Antibody Fv variants against the protein O27280

The target is the protein with UniProt accession O27280, modelled with this sequence: MDSMNVPEVLEIKRIVEESESVKTFIFSWDFRREVRPGQFVMVWDFRDEKPMSVSLIDPVRSEIGISIRRVGEFTDRVHGLSEGDLLGIRGPYGRGFELMGRDILLVGGGIGMAPLAALADEATARGMRVDALVAARTADELLFLDRLEAAGVNISTCTDDGSCGFKGFAHERLLTLEENHDMAAVCGPEPMMFQVMRILDERDVPAQLSLERYMKCAVGICGQCCLDDTGFRVCAEGPVFWSQELSRVREFGRYRRDPAGRRVPW

The starting antibody Fv, numbered sequentially along each chain, is: VH: QVQLVQSGAEVKKPGSSVKVSCKASGGTFKTFGISWVRQAPGQGLEWMGRIIPSTGRANYAQKFQGRVTITADKSTSTAYMELSSLRSEDTAVYYCARDDQYEGNFDPWGQGTAVTVSS VL: DIQMTQSPSSLSASVGDRVTITCRASQSINGHLSWYQQKPGKAPKLLIYAASSLQSGVPSRFSGSGSGTDFTLTITSLQPEDFATYYCQQTDYDPRTFGQGTKVEIK

The predicted pose of the binder on its target:
């Protein structure tokens, strides 16, 4: 058994308060186990284990950061921890984003900006021009703005309530932005990603989208993360997919499945 | 950009307390910490503690534990540092600074508040 | 606590000189090191963060280097406005700690 399939118990080195509901937990990390933007880890609080996106990848300082939104019992417990407390981490898992060309558009909704923040760091380090459309319901929920600005990213914002930037949805703001990108990377609520994908496809912009599905094993064995129509396992063949791969998936953007396998509308 | 404006100079007697304010403008108060650093006349810089305004969580250098209280009021974007049981060696300029949560550097700094403790 | 030791404590230099200030940490700080400039009666000003990253608006004659425990601030052509006291700071662990300062004076 590969050592990356067993949780390593790590000390929380630093906690960054991203918003009232989102924290980034930073750990020392041995980069002999490489991590790519768009990959995920399983976080174990010694009771339960959940998939979380890596938002900071810093091989020079031997650090990774994992951004977690408080949404339920598990994340409430993790948010109650302090620097010096322990968490189990296994991974990384999945397929990350692939960079191409010189100009990239990032479109992130809510916590979906987490893997895109890591990608922005890599893209700017390669000398790419990075434009980011950061979306949330309210101004207080816009994530990583200071970090993206410091990295030299060109930021556009939108909020559902108009409290910051464009009033409206990400895909509506996208229609008003320049169309000159070599690729796009998209992560956020699946209905948002579906609408954004349609616009990018119409513009012939190659797009990669990061999906979320229910996960148990994270190594492709249990099948809980499978997509309808194709059988792709989000934990093994994804979570990052090209838009062409998703165009054959009727489920995407239209419905989801609960842990019992029932169709549930978005 | 973010600016930090501190309250004015104070003269205090030994045994009393001082409370210095630090008002932030030009950014969101919740996206960074506020650290407090003092500098006695002719001396170097000494970190006292910090607060993360989004949670109200503060932590202090051991030397000041029990005498310093750092608080924040999100509605007014203002942090406060209160130092009690003042002694003549607490005479210093007290700075607040925006504390970058990722790297931990300080930028910008407030203009400083001179506190003189004399009988 | 992580002790930060600067060298020298003071130096005299002329406009146009190359100036080098060193900072040693009592343990590895993983490149989490900042440099500040302070002029009399003023708040410190951030020059360098993350050991080698130049803060926006800081002239390119300032540069930082080093890793582990040993760090250096270099000014490649000293200007009249550069006569000041310089501090290093580790930002890896709390309590944040500063070097004792290096005063750069005009010769």
């Amino acid at each position: 058994m590969d050592s990356m399939n067993v949780p390593e118990v790590l000390e929380i080195k630093r906690i960054v308060e991203e918003s009232e509901s989102v924290k980034t937990f930073i750990f020392s990390w041995d980069f002999r186990r490489e991590v790519r933007p768009g990959q995920f880890v399983m976080v174990w609080d010694f009771r339960d284990e959940k998939p979380m996106s890596v938002s900071l990848i810093d091989p020079v300082r031997s650090e990774i950061g994992i951004s977690i939104r408080r949404v339920g019992e598990f994340t409430d417990r993790v948010h109650g921890l302090s620097e010096g407390d322990l968490l189990g981490i296994r991974g990384p898992y999945g397929r990350g984003f692939e960079l191409m060309g010189r100009d990239i558009l990032l479109v992130g909704g809510g916590i979906g900006m987490a893997p895109l923040a890591a990608l922005a760091d890599e893209a700017t380090a390669r000398g790419m021009r990075v434009d980011a459309l950061v979306a949330a319901r309210t101004a207080d929920e816009l994530l990583f703005l200071d970090r993206l600005e410091a990295a030299g990213v060109n930021i556009s914002t939108c909020t559902d309530d108009g409290s910051c930037g464009f009033k409206g949805f990400a895909h509506e703001r996208l229609l008003t932005l320049e169309e000159n990108h070599d690729m796009a990377a998209v992560c956020g609520p699946e209905p948002m990603m579906f609408q954004v994908m349609r616009i990018l496809d119409e513009r012939d912009v190659p797009a990669q989208l990061s999906l979320e599905r229910y996960m148990k094993c994270a190594v492709g064995i249990c099948g809980q993360c499978c997509l309808d129509d194709t059988g792709f396992r989000v934990c093994a063949e994804g979570p990052v997919f090209w838009s062409q791969e998703l165009s054959r998936v009727r489920e995407f953007g239209r419905y989801r499945r609960d842990p019992a396998g029932r169709r549930v509308p978005w | 950009q973010v600016q930090l404006v501190q309250s004015g100079a104070e003269v205090k007697k030994p045994g009393s307390s001082v409370k210095v304010s630090c008002k932030a403008s030009g950014g969101t108060f919740k996206t960074f910490g506020i650290s407090w650093v003092r500098q006695a006349p002719g001396q170097g810089l000494e970190w006292m503690g910090r607060i993360i305004p989004s949670t109200g969580r503060a932590n202090y250098a051991q030397k000041f534990q029990g005498r310093v209280t750092i608080t924040a009021d999100k509605s007014t974007s203002t942090a406060y540092m209160e130092l009690s049981s003042l002694r003549s060696e607490d005479t210093a300029v007290y700075y607040c600074a925006r504390d970058d949560q990722y790297e931990g550097n300080f930028d910008p700094w407030g203009q400083g508040t001179a506190v003189t403790v004399s009988s | 606590d992580i002790q930060m030791t600067q060298s020298p404590s003071s130096l005299s230099a002329s406009v146009g000189d190359r100036v080098t200030i060193t900072c040693r940490a009592s343990q590895s700080i993983n490149g989490h090191l900042s440099w500040y400039q302070q002029k009399p009666g003023k708040a410190p000003k951030l020059l360098i963060y993350a050991a080698s990253s130049l803060q926006s608006g800081v002239p390119s004659r300032f540069s930082g280097s080093g890793s582990g425990t040993d760090f250096t601030l270099t000014i490649t052509s000293l200007q009249p406005e550069d006569f000041a006291t310089y501090y290093c700071q580790q930002t890896d662990y709390d309590p944040r700690t500063f070097g004792q300062g290096t005063k750069v004076e005009i010769k």

All structures and binding effects described here are computed, not measured.

The first trial makes heavy-chain S54Y in CDR-H2, where the serine only grazes target E17. The calculation strongly disfavors it, and the starting design remains the current lead. The variant cannot be placed reliably on the target, perhaps because a rigid aromatic ring does not fit here.

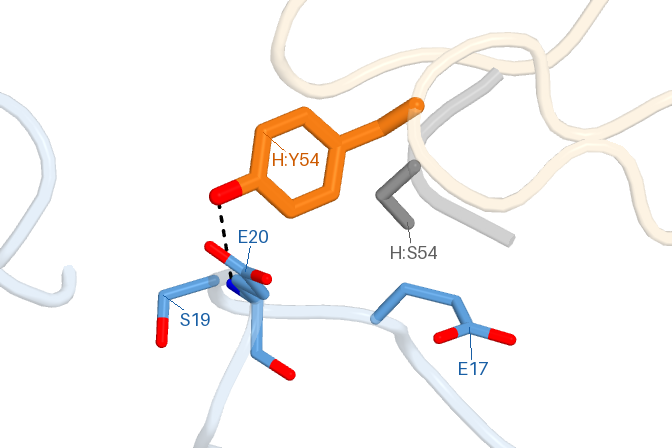
Heavy-chain S54Y is shown with target E17, S19 and E20, with the old side chain gray, the new one orange and target residues blue. The close-ups each come from a single predicted structure, whose polar contacts are dashed; the text counts only contacts that most of the models share.

Heavy-chain T55K replaces the neighboring threonine, which rests against target E17. Predicted binding is weaker, and the threonine stays. The lysine still contacts E17, but heavy-chain R57 loses its salt bridge to that glutamate. The added charge may disturb this pairing, outweighing a new bridge from heavy-chain K30 to target E20.

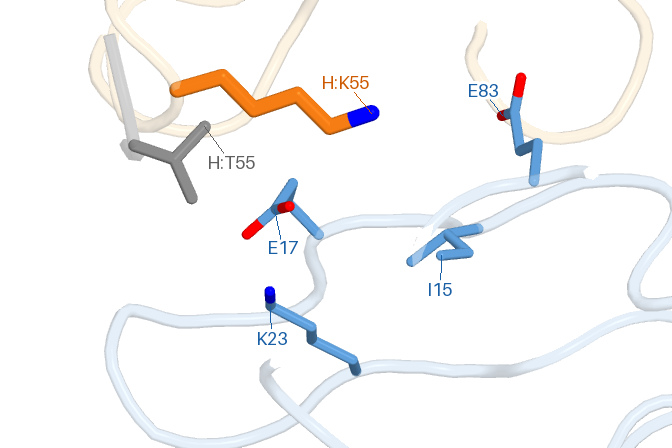
Heavy-chain T55K is shown with target I15, E17, K23 and E83.

Heavy-chain S54R returns to the serine at the edge of target E17. It is predicted to strengthen binding and becomes the current lead. The arginine hydrogen-bonds to the backbone of target E18, A139, D140 and L142 and lies against S19 and D140. Its flexible stem and guanidinium tip probably reach carbonyl groups beyond the range of serine.

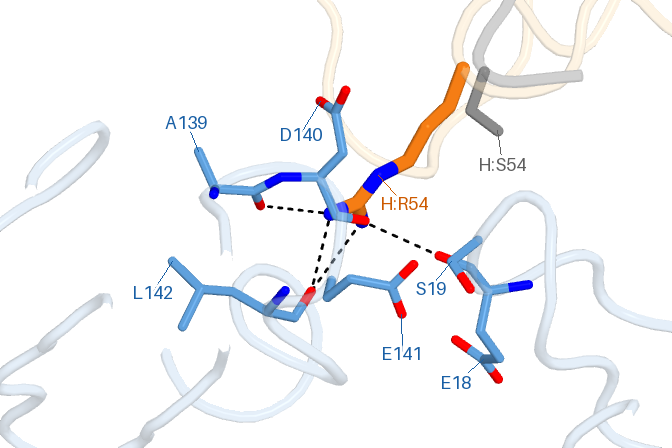
Heavy-chain S54R is shown with target E18, S19, A139, D140 and L142, the old binder overlaid on the new pose.

Light-chain T91E alters a CDR-L3 threonine in marginal contact with target R14. The predicted effect is negative, so it is dropped. The glutamate merely brushes target R61, forming no salt bridge, while light-chain H32 shifts its hydrogen bond from target E63 to R61. An unpaired charge may be costly here.

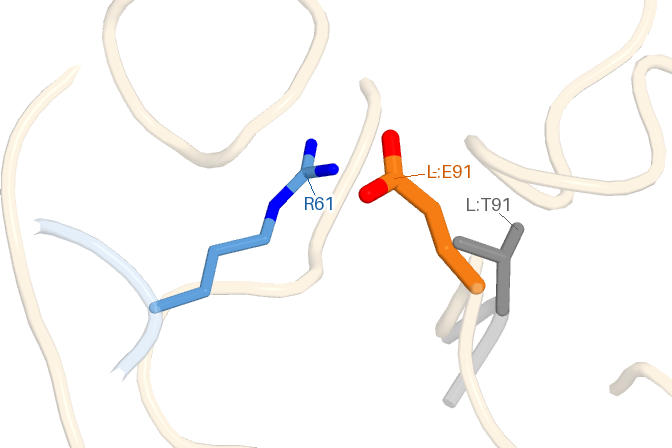
Light-chain T91E is shown with target R61.

The next trial combines heavy-chain Y102L + light-chain T91Q. The CDR-H3 tyrosine nestles against target V16, E18, I26, L56 and R147 and hydrogen-bonds to E18 and R147, while the threonine skims target R14. By the model, this variant is much less likely to bind, and it is set aside. Leucine retains only the V16 contact, although the glutamine's backbone bonds to R14. Losing the tyrosine's network is the likely cause, but the substitutions are not separated.

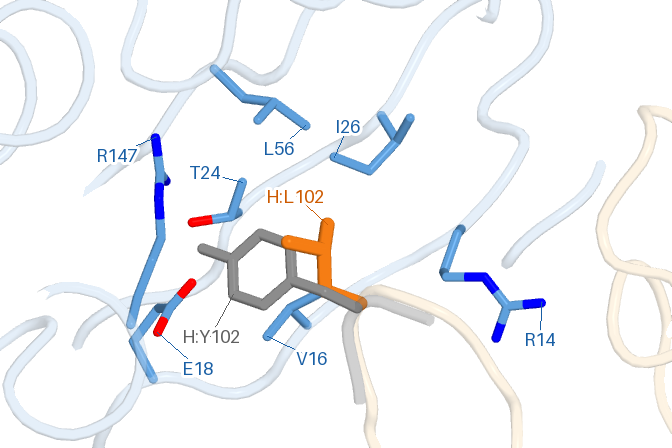
Heavy-chain Y102L is shown with target V16, E18, I26, L56 and R147.

Heavy-chain K30N + R57W changes a CDR-H1 lysine that scarcely reaches target D146 and a CDR-H2 arginine salt-bridged to target E17. Predicted binding is far weaker, and neither is kept. No dependable bound arrangement emerges. Removing the partner of E17 could be responsible, though the asparagine may contribute.

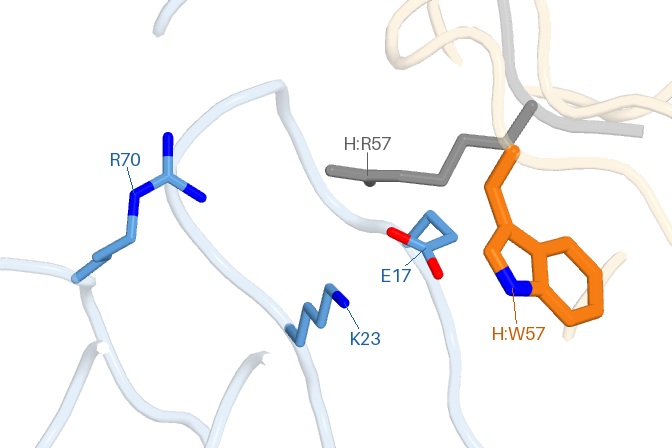
Heavy-chain R57W is shown with target E17, K23 and R70.

Heavy-chain Y102F removes just the hydroxyl from the tyrosine that hydrogen-bonds to target E18 and R147. The predicted effect is strongly negative, leaving the current lead in place. The model no longer settles on a binding mode. Since the ring is preserved, the hydroxyl's hydrogen bonds appear central to anchoring this loop.

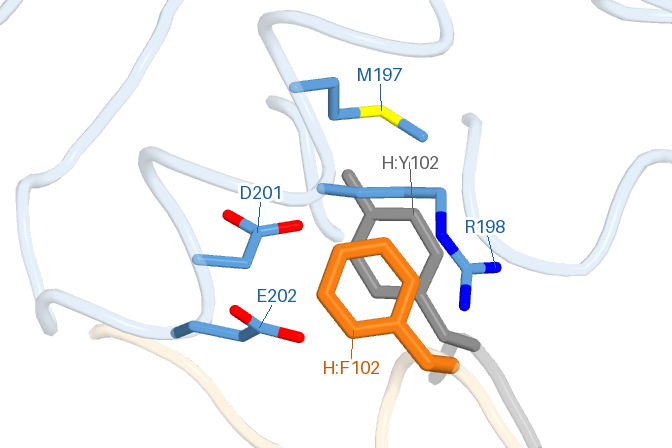
Heavy-chain Y102F is shown with target M197, R198, D201 and E202, the old binder overlaid on the new pose.

Heavy-chain R54F replaces the arginine bonded to the backbone of target E18, A139, D140 and L142. It is heavily disfavored by the calculation, so arginine stays. The antibody's placement becomes uncertain, as it does with tyrosine here. Both results suggest that an aromatic ring suits this polar site poorly.

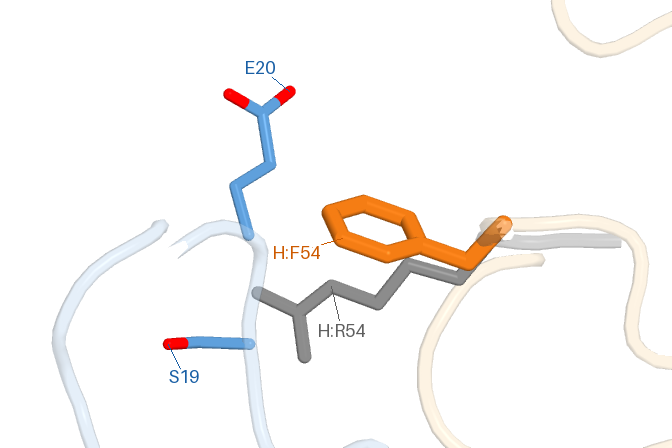
Heavy-chain R54F is shown with target S19 and E20, the old binder overlaid on the new pose.

Heavy-chain N59R + light-chain T91S changes a CDR-H2 asparagine with no consistent target contact and the threonine bordering target R14. The calculation slightly favors the pair, and both enter the current lead. The arginine forms a salt bridge with target E83, while the serine remains peripheral to R14. The new charge pair plausibly explains the small gain, though neither substitution is tested alone.

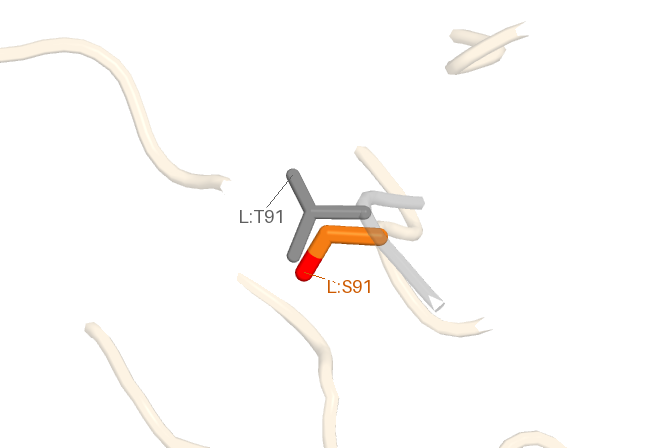
Light-chain T91S is shown, with no target residue near enough to be drawn.

Heavy-chain R59N + Q101K replaces that arginine and a CDR-H3 glutamine that contacts target V16 and hydrogen-bonds to the backbone of target E17. The pair is predicted to weaken binding greatly and is discarded. There is no trustworthy complex to inspect. Because earlier leads tolerate the asparagine, suspicion falls on the lysine, which may not reproduce the amide's backbone bond.

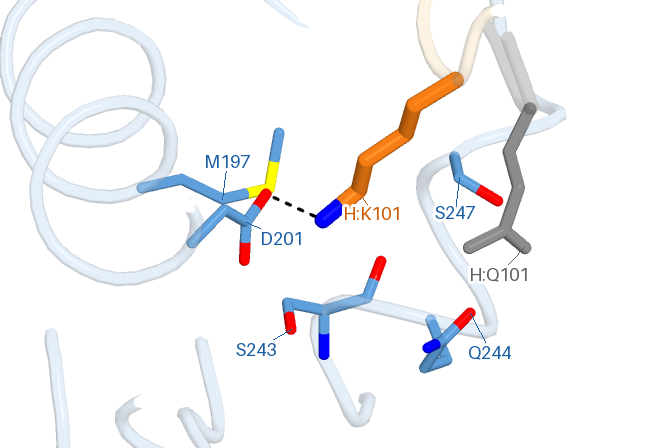
Heavy-chain Q101K is shown with target M197, D201, S243, Q244 and S247, the old binder overlaid on the new pose.

Heavy-chain R59N + Y102H again replaces the partner of target E83, now together with the tyrosine seated against target V16, I26, L56 and R147. Predicted binding is much weaker, and the current lead stands. The bound geometry is unresolved. Histidine is probably too short and polar to stand in for tyrosine, although the missing salt bridge may add to the loss.

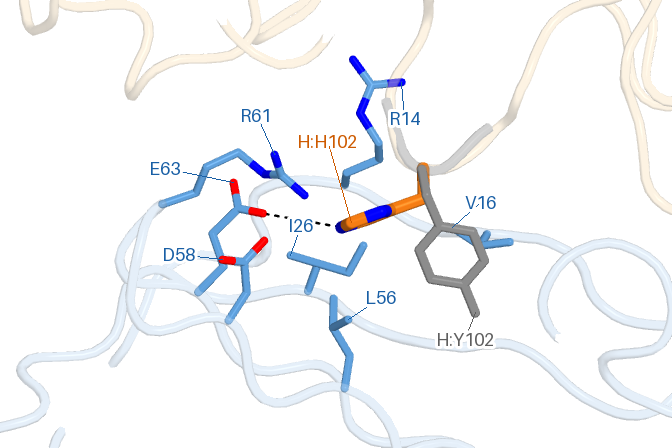
Heavy-chain Y102H is shown with target R14, V16, I26, L56, D58, R61 and E63.

Heavy-chain K30Y replaces the lysine on the fringe of target D146. The predicted effect is positive, and the substitution is carried forward. The tyrosine lies against target L145 and D146, although heavy-chain T55 loses its packing against target E17. A broad ring likely covers this helical surface better than a mobile lysine does.

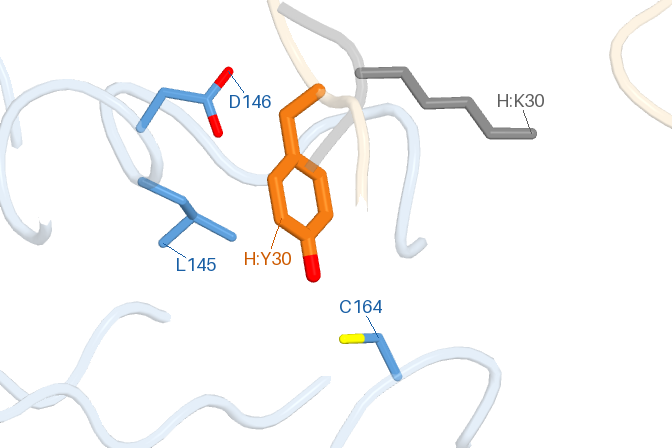
Heavy-chain K30Y is shown with target L145, D146 and C164.

In heavy-chain F32R + R57K, the original CDR-H1 phenylalanine leans on target D146 and bonds to it through its own backbone, while the original arginine pairs with target E17. The calculation strongly disfavors the combination, which is not retained. The new arginine salt-bridges D146 but lacks the backbone bond, and the lysine preserves the E17 bridge. Heavy-chain R54 also loses its bonds to target A139 and L142, suggesting that the loops shift despite the matched charges.

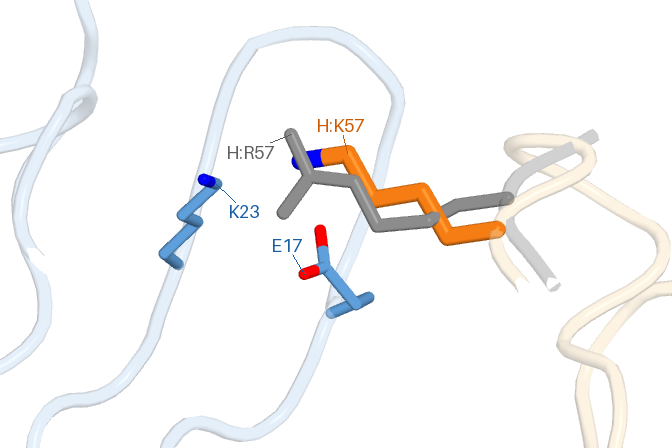
Heavy-chain R57K is shown with target E17 and K23.

Heavy-chain F32Y + light-chain G31Y changes the same phenylalanine on target D146 and a CDR-L1 glycine that hardly meets target R61. This variant is more likely to bind, by the model, and becomes the current lead. Heavy-chain Y32 preserves the D146 contacts, and heavy-chain T28 gains hydrogen bonds to target D146 and E149. Light-chain Y31 covers target R61 and E63 and bonds to E63, contacts that light-chain H32 gives up. The added surface may explain the gain, but neither substitution can take sole credit.

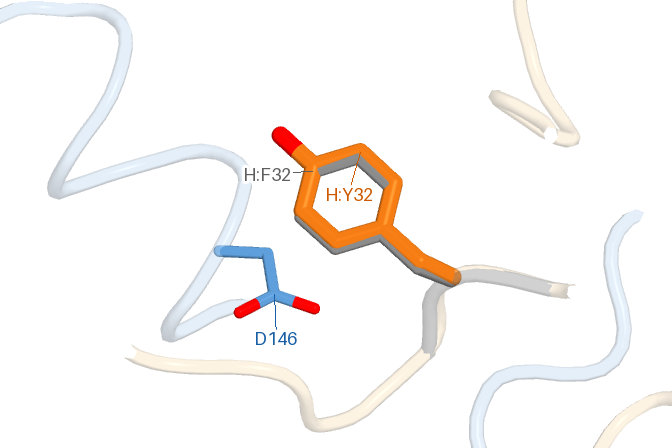
Heavy-chain F32Y is shown with target D146.

Heavy-chain Y32R replaces the tyrosine now resting on target D146. Predicted binding is far weaker, so tyrosine is retained. Arginine again trades the backbone hydrogen bond for a salt bridge, and heavy-chain Y30 loses contact with target L145. With the substitution isolated, it seems that a ring here positions CDR-H1 in a way that complementary charge cannot.

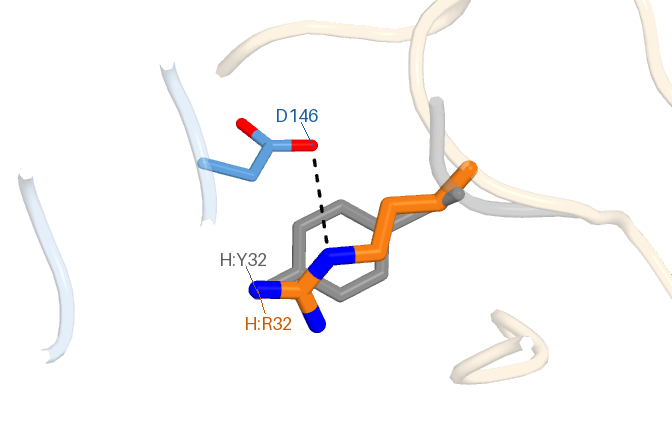
Heavy-chain Y32R is shown with target D146.

Light-chain H32W changes a CDR-L1 histidine that now hydrogen-bonds to target R14. It is disfavored by the calculation and left out. The tryptophan presses against target E63 but loses the R14 bond. Bulk without a replacement hydrogen bond may be a poor exchange, even though heavy-chain R50 gains a salt bridge to target E17.

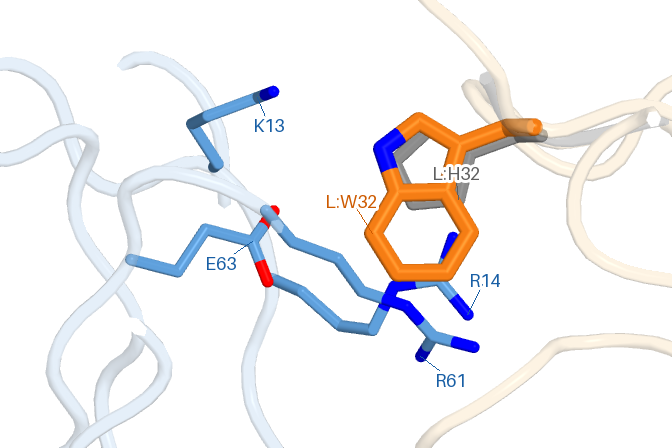
Light-chain H32W is shown with target K13, R14, R61 and E63.

Light-chain H32Y replaces the same histidine bonded to target R14. Predicted binding is slightly stronger, and the substitution is kept. The tyrosine fits against target R14, R61 and E63 and hydrogen-bonds to E63, while light-chain N30 and Y31 gain contacts with target R61 and V60, respectively. A ring with a polar tip seems to suit this charged patch, although hydrogen bonds lost by heavy-chain T28 and the backbone of heavy-chain Y102 may limit the benefit.

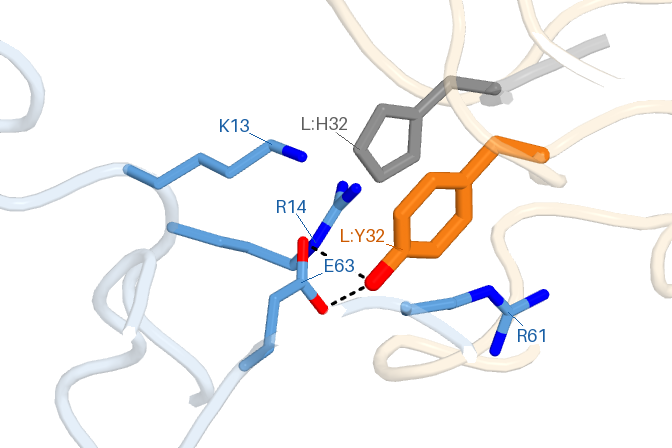
Light-chain H32Y is shown with target K13, R14, R61 and E63.

The best design overall carries heavy-chain K30Y + F32Y + S54R + N59R and light-chain G31Y + H32Y + T91S. The calculation favors it greatly over the start and predicts its interface with confidence. Its sequence is: VH: QVQLVQSGAEVKKPGSSVKVSCKASGGTFYTYGISWVRQAPGQGLEWMGRIIPRTGRARYAQKFQGRVTITADKSTSTAYMELSSLRSEDTAVYYCARDDQYEGNFDPWGQGTAVTVSS VL: DIQMTQSPSSLSASVGDRVTITCRASQSINYYLSWYQQKPGKAPKLLIYAASSLQSGVPSRFSGSGSGTDFTLTITSLQPEDFATYYCQQSDYDPRTFGQGTKVEIK

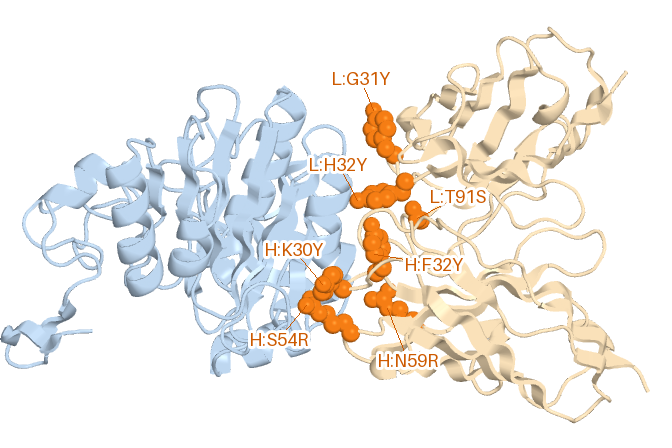
The whole final complex is shown with the target pale blue, the binder pale orange and the side chains that differ from the start as orange spheres.

Against this target, the predictions favor an interface anchored by tyrosine at heavy-chain 102, with its ring on target V16, I26 and L56 and hydrogen bonds to E18 and R147, and by arginine at heavy-chain 54, bonded to the target backbone. Around them, heavy-chain Q101 engages the backbone of target E17, and heavy-chain R57, R59 and E103 pair with target E17, E83 and R61, respectively. Tyrosines are favored on both flanks, at heavy-chain 30 and 32 against the helix bearing target L145 and D146, and at light-chain 31 and 32 against target R14, V60, R61 and E63. A small, neutral serine or threonine suits light-chain 91.

The predictions argue against aromatic rings at heavy-chain 54, even conservative replacements of heavy-chain Y102, and tryptophan at light-chain 32. They also discourage adding charge merely because an opposite charge is near: arginine at heavy-chain 32, lysine at heavy-chain 55 and glutamate at light-chain 91 each cost existing contacts and weaken predicted binding.